Client: My target is a bacterial VapC family toxin from a type II toxin-antitoxin system. Its site mixes hydrophobic patches with arginines and acidic residues. How does one minibinder satisfy all three?

Target: MVYIVDSHALVWFLEGNDRLGETAKAMLADPDARLVIPSIVLAEIAYLYNRKRIKANVRQVLADVASADNCTVYPLDERVAERIPDGLELHDAIVVATAIVYRDVLGEDVAVITKDASIANSGLVAVLW

Starting binder: SPREEMDEMAREGRAAFKDFPPLLRVLERLVDEVRRGGPSFDDDFGDDDDDDEEDNLFWFKLLMLQLFAAAMRKLRRQ

Backbone model:
Amino acid sequence: MVYIVDSHALVWFLEGNDRLGETAKAMLADPDARLVIPSIVLAEIAYLYNRKRIKANVRQVLADVASADNCTVYPLDERVAERIPDGLELHDAIVVATAIVYRDVLGEDVAVITKDASIANSGLVAVLW
Amino acid sequence: SPREEMDEMAREGRAAFKDFPPLLRVLERLVDEVRRGGPSFDDDFGDDDDDDEEDNLFWFKLLMLQLFAAAMRKLRRQ
Repeated sequence: MVYIVDSHALVWFLEGNDRLGETAKAMLADPDARLVIPSIVLAEIAYLYNRKRIKANVRQVLADVASADNCTVYPLDERVAERIPDGLELHDAIVVATAIVYRDVLGEDVAVITKDASIANSGLVAVLW
Repeated sequence: SPREEMDEMAREGRAAFKDFPPLLRVLERLVDEVRRGGPSFDDDFGDDDDDDEEDNLFWFKLLMLQLFAAAMRKLRRQ
């Protein structure tokens, strides 16, 4: 199974925040879990850090991801852009589209690690928290 | 001004992405989002009531970088 990680999950994991769901925490901590970080999530982190909403900065995040053999950053490429759904905020839609690429183009079993109700209620992708 | 810089970048993006409709659609959704006040992340990272033009320009630039990178990757495959 491949786990697509949203910005809340990644930030709260790195900051040790107890708001992270127990299943999300277990998956993020598992060195055998295949984790995919959409590049839009890095942009969200940079934006939130610039506005002083979070303590993690994108440089620290990249260093942590680079040190983890089970983590990959997936770019906003044309495959992702082609699958961006309507009805979600753009950044959430891009996360969902990344999951759809892994499921439908790469043939993987996929879940999105997210607390976001709009993603969960969309029914477009499997979610866990 | 941030608005003028954003408008110029949007024009450049439209020219660059004209042969890549999915990227052009993302660009237009991004333009609309920023003009409506920028992205919404507000429920779990605390409140900030200051959605100024500089923050919106920063967000716009971050996504434009990704769109240009996507266009460059597509061209190199061709």

Consultant: It begins with two helices against the target and an aspartate-rich loop near the arginines. Every structure and outcome here is a computed prediction, with nothing measured. Each design makes replacements in the running best, initially this binder.

Client: P39 touches target Y47, L62 touches target A43, A46 and Y47, and R76 has no steady partner. Does the P39S, L62I, R76A design hold on more tightly?

Consultant: Seemingly not; its predicted grip loosens greatly. The serine hydrogen-bonds to target H91, and I62 keeps only target A43. Lost packing around the tyrosine may be responsible.

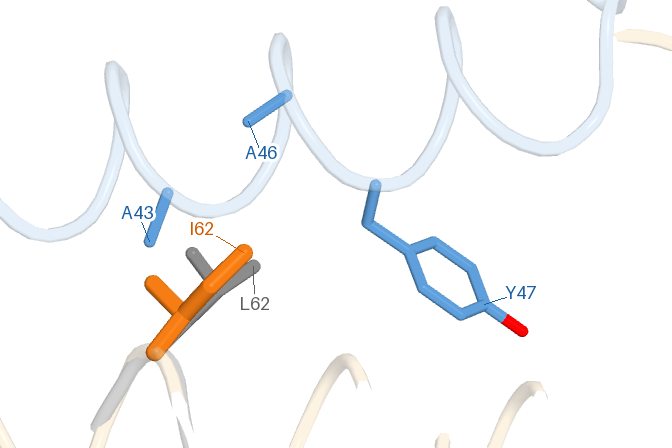
L62I beside target A43, A46 and Y47, with the old side chain gray, the new orange and the target blue. Only one of the repeated predictions is pictured each time, with dashes for its possible hydrogen bonds; the text follows the consensus of the predictions, so the two can differ.

Client: F20 grazes target E78, L30 target L90, and S40 target E89 and H91. How do you rate F20D, L30M and S40T?

Consultant: Harmful, the prediction suggests. M30 packs against target L90, T40 changes little and D20 has no partner. Losing the phenylalanine might unsettle the binder itself.

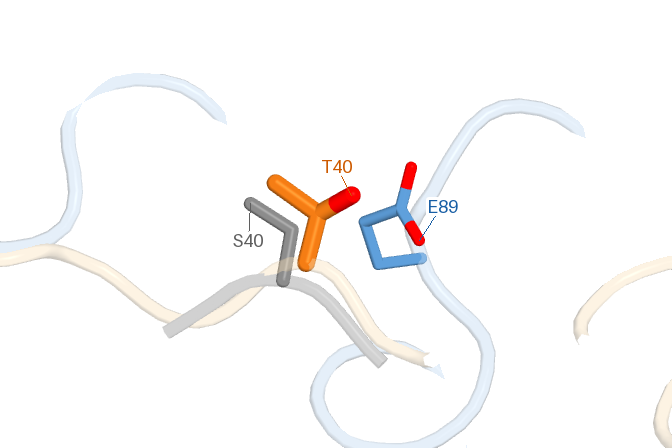
S40T beside target E89.

Client: G46's backbone bonds to target R53, N56 brushes target Y47, and Q66 meets target S39 and L76. True or false: G46D, N56R and Q66F would outperform the running best.

Consultant: False, a tie is expected. F66 lies against target S39, A43 and L76, perhaps offsetting the hydrogen bonds lost at binder positions 46 and 66.

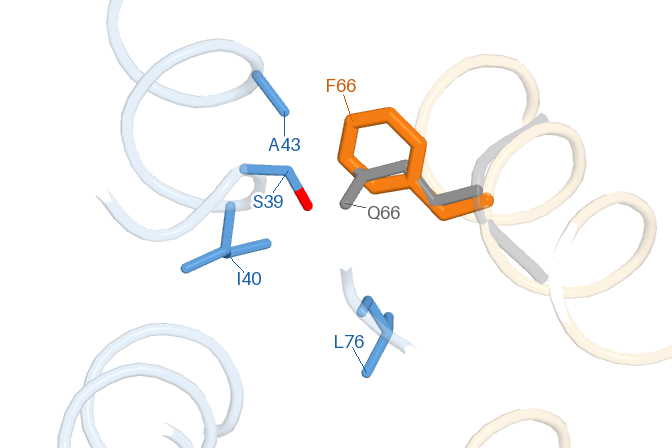
Q66F among target S39, I40, A43 and L76.

Client: L23 grazes target A81, E33 sits near target E89, and D47's backbone bonds to target R53. How do L23N, E33N and D47A alter recognition?

Consultant: Predicted recognition worsens sharply. A like-charge pairing disappears, but so does the backbone bond, and polar N23 may disturb the binder's helix packing.

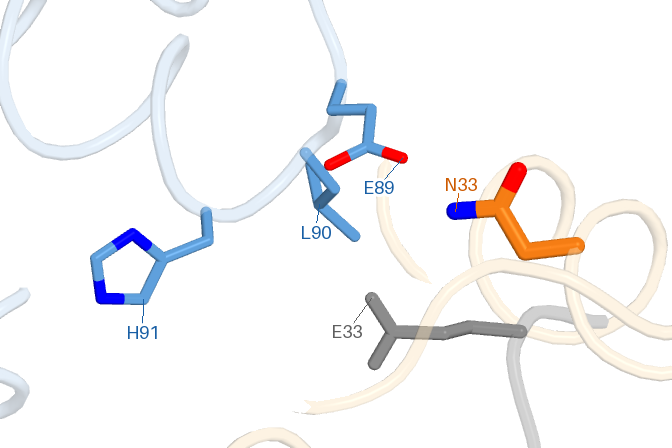
E33N near target E89, L90 and H91.

Client: R29 pairs with target D86 and bonds to nearby backbone, F45 touches target H8, V11, L48 and I54, and G46 bonds to target R53. Do R29M, F45H and G46E tighten the hold?

Consultant: Seemingly not; the modelled grip stays similar. Those contacts go, but M29 rests on target I84 and L90, while binder R25 takes over the salt bridge, possibly compensating.

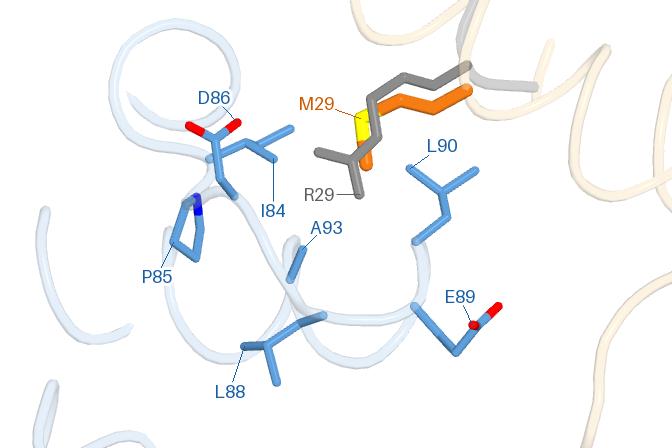
R29M beside target I84, D86 and L90.

Client: D48 forms salt bridges with target R51 and R53, N56 brushes target Y47, and L63 touches target I40. Rate D48N, N56E and L63M.

Consultant: Most likely neutral, as computed. N48 still lies against target R53, and M63 against target I40, so those salt bridges appear dispensable.

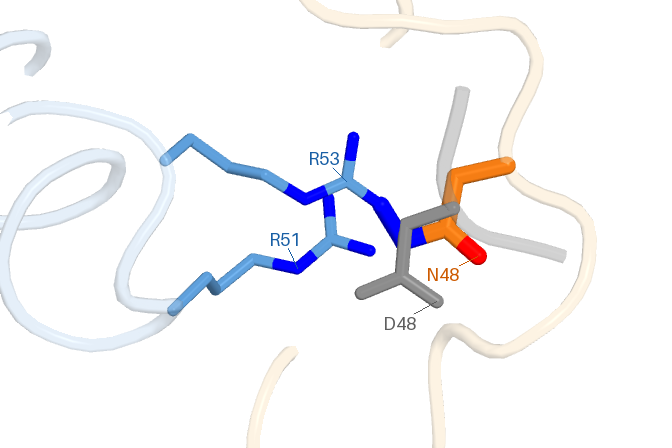
D48N beside target R51 and R53.

Client: L30 grazes target L90, D51 pairs with target R51, and R73 meets target P75 and L76. True or false: L30V, D51T and R73Q would beat the running best.

Consultant: False, they are predicted to tie. T51 hydrogen-bonds to target R51, perhaps an adequate substitute, while Q73 only skims target D77.

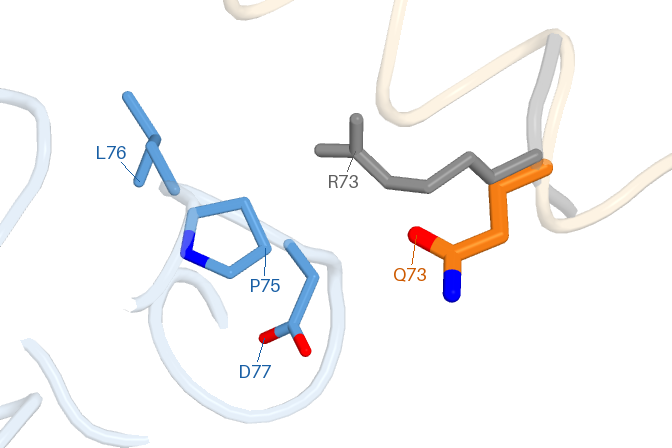
R73Q near target P75, L76 and D77.

Client: D48 pairs with target R51 and R53, N56 brushes target Y47, and K74 pairs with target E78. How do D48F, N56I and K74L alter recognition?

Consultant: Predicted recognition improves, and all three carry forward as the running best. F48 packs against target L48, R51 and R53, L74 touches target E78, and I56 has no steady partner. Arginine can offer an aromatic ring a flat face, which may explain the gain, though no replacement is isolated.

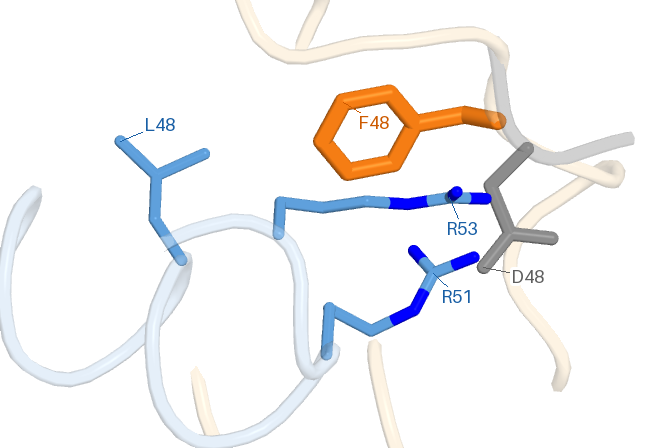
D48F beside target L48, R51 and R53.

Client: R29 bonds to target P85, D86 and L88, Q66 to target S39, and L74 touches target E78. Do R29H, Q66E and L74R grip more tightly?

Consultant: Seemingly not; the computed grip loosens. E66 bonds to target S39 and L76, and R74 pairs with target E82, but H29 retains only target L90. Its lost bonds may outweigh the gains.

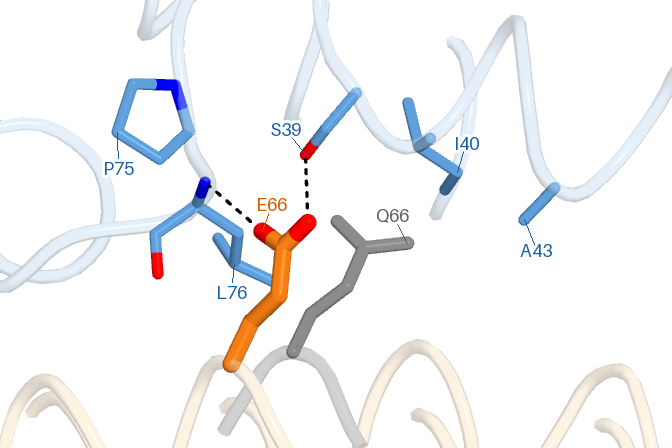
Q66E near target S39 and L76.

Client: L30 grazes target L90, F45 covers target H8, V11, W12, L48 and I54, and Q66 bonds to target S39. Rate L30A, F45W and Q66E.

Consultant: Probably harmful, by prediction. W45 gains target S7 but loses target W12, and E66 bonds as before. Both Q66E designs decline, hinting that a partly buried charge is costly.

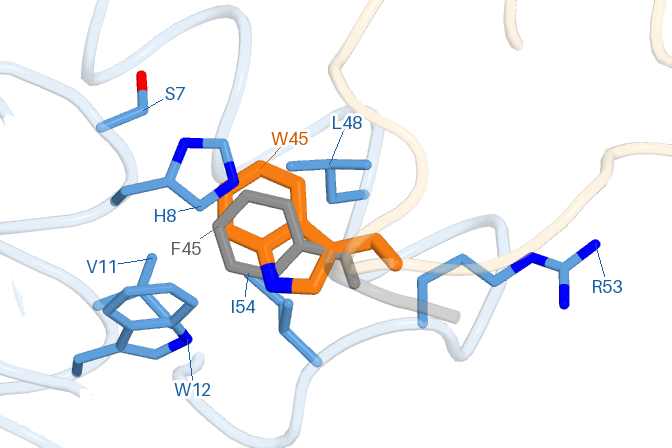
F45W among target S7, H8, V11, W12, L48 and I54.

Client: V26 touches target A81, L63 target I40, and Q66 target S39 and L76. True or false: V26I, L63E and Q66E would outperform the running best.

Consultant: False, the design is expected to underperform. I26 adds target L76 and I84, but both glutamates lie against hydrophobic target residues, where shedding water is probably expensive.

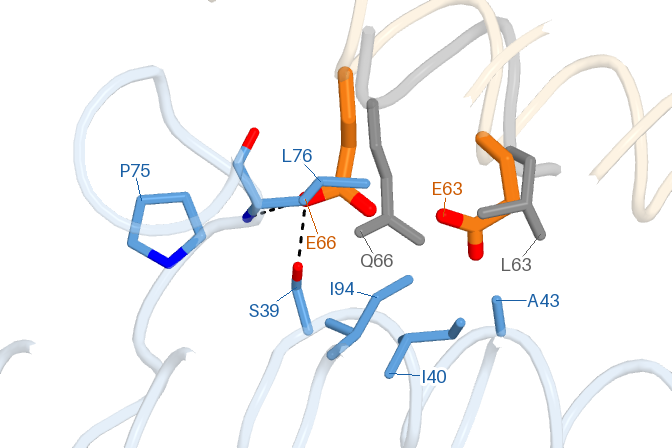
Q66E and L63E near target S39, I40 and L76.

Client: F45 covers the patch around target V11, F48 meets target L48, R51 and R53, and F58 touches target A46, Y47 and N50. How do F45Y, F48Q and F58T alter recognition?

Consultant: Predicted recognition is essentially unchanged. All three positions largely let go, while binder F41 moves onto target S7 and H8. The contacts do not readily explain the tie.

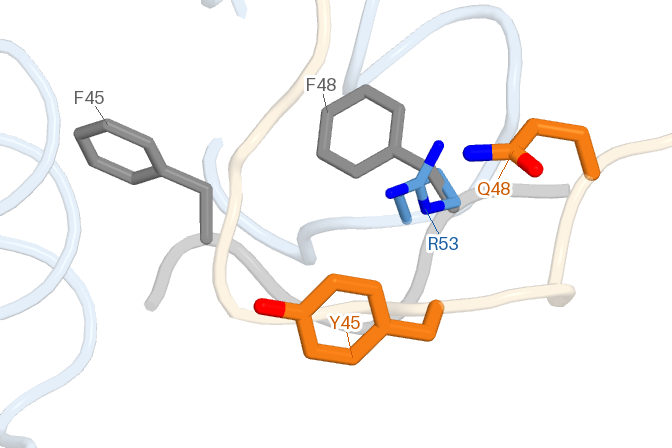
F45Y and F48Q near target R53, with the old binder overlaid on the new pose.

Client: P39 and F58 both touch target Y47, and F45 covers the target's V11 patch. Do P39S, F45H and F58I hold on more tightly?

Consultant: Seemingly not; the modelled grip is far looser. The serine has no partner, H45 bonds to target R53, and I58 merely skims target N50. Both P39S designs fall steeply, suggesting that proline helps position the loop.

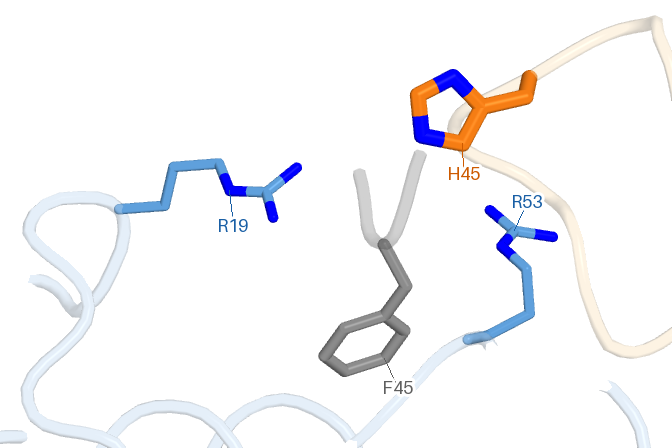
F45H near target R19 and R53, with the old binder overlaid on the new pose.

Client: D42 touches target H8, F45 the target's V11 patch, and L74 target E78. Rate D42S, F45W and L74R.

Consultant: Beneficial, the prediction suggests, and this becomes the running best. W45 keeps the whole patch and adds a backbone bond to target R53. R74 pairs with target E78. S42 eases away from target H8, which now bonds to binder D44. Since F45W and L74R each appear in poorer designs too, the combination seems to matter.

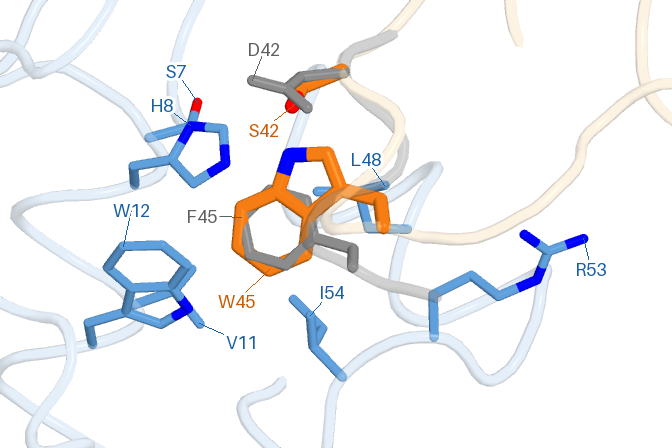
F45W and D42S near target H8, V11, W12 and R53.

Client: R29 bonds to target P85, D86 and L88, F58 touches target Y47 and N50, and L67 touches target L76. True or false: R29H, F58M and L67S would do better.

Consultant: False, predicted binding falls far behind. S67 bonds to target S39 and L76, but H29 loses the arginine's bonds and M58 leaves target Y47. The new polar contacts apparently cannot compensate.

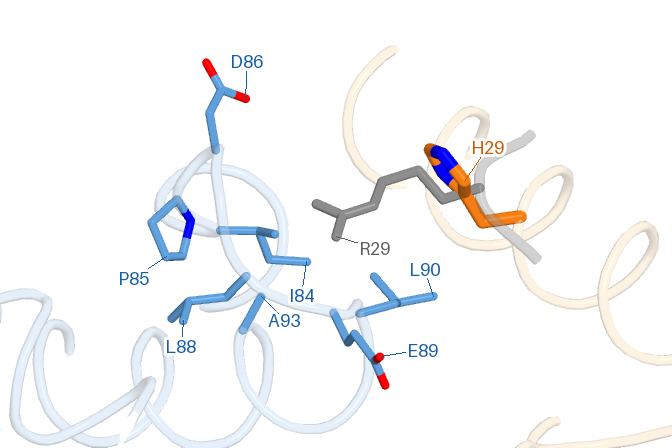
R29H beside target P85, D86, L88 and L90.

Client: P22 touches target A81 and E82, F58 target Y47 and N50, and Q66 target S39 and L76. How do P22A, F58A and Q66E alter recognition?

Consultant: Computed recognition worsens. A22 keeps its partners and A58 has none. The missing ring or the recurring charge at binder position 66 could be responsible.

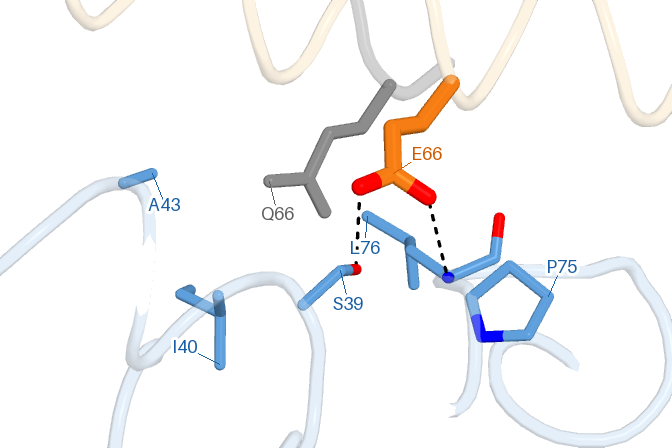
Q66E among target S39, I40 and L76.

Client: R29 pairs with target D86, W45 covers the target's V11 patch, and W59 touches target A43, E44, Y47 and H91. Do R29F, W45Q and W59F tighten the grip?

Consultant: Seemingly not; it is predicted to loosen greatly. F29 rests on target I84 and L90, Q45 has no steady contact, and F59 misses target H91. Removing both tryptophans plausibly sacrifices too much packing.

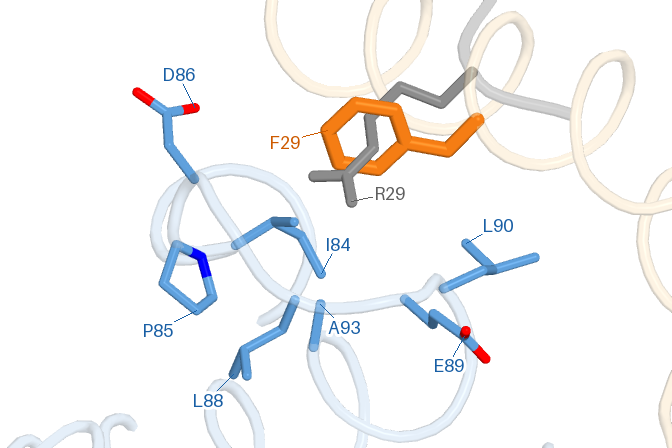
R29F beside target I84, D86 and L90.

Client: S40 touches target E89, R73 meets target P75 and L76, and R74 pairs with target E78. Rate S40G, R73E and R74M.

Consultant: Most likely neutral, as modelled. G40 only grazes the target, E73 disengages, and M74 lies against target E78. These positions appear tolerant.

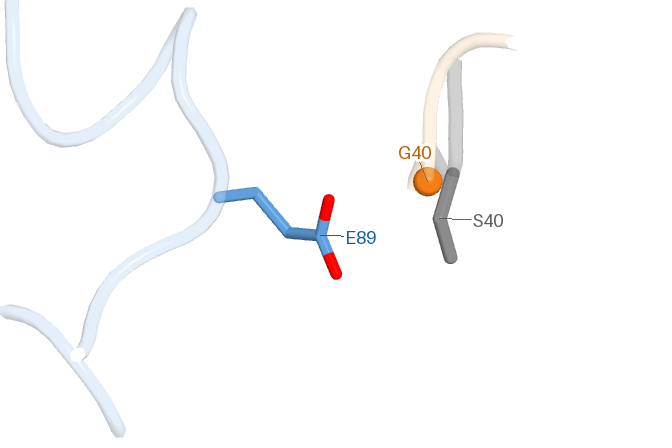
S40G beside target E89.

Client: Which design comes out best overall?

Consultant: The one carrying D42S, F45W, D48F, N56I and K74R, the last by way of leucine. It is predicted to bind better than the start, with a confidently modelled interface.

Final binder: SPREEMDEMAREGRAAFKDFPPLLRVLERLVDEVRRGGPSFSDDWGDFDDDDEEDILFWFKLLMLQLFAAAMRRLRRQ

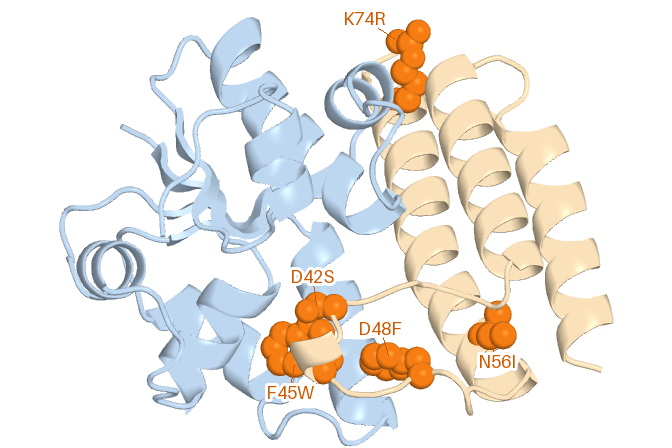
The final complex, with the target pale blue, the binder pale orange and side chains differing from the start as orange spheres.

Client: What does this target want from a binder?

Consultant: The predictions favor aromatic residues within an acidic loop: W45 on the target's V11 and W12 patch, and F48 against target L48, R51 and R53, although one design ties without either contact. Binder D44, D50, D51 and D55 supply salt bridges. P39, F41, F58 and W59 surround target Y47, while leucines at binder positions 62, 63 and 67 cover target A43, I40 and L76. Neutral Q66 suits target S39, and R29 suits the loop around target D86, though designs with F66 or M29 tie. Binder positions 73 and 74 are more forgiving.

They disfavor serine at binder position 39, glutamate at 66, histidine at 29, and removing both tryptophans. Each warning is an inference from replacements made in groups.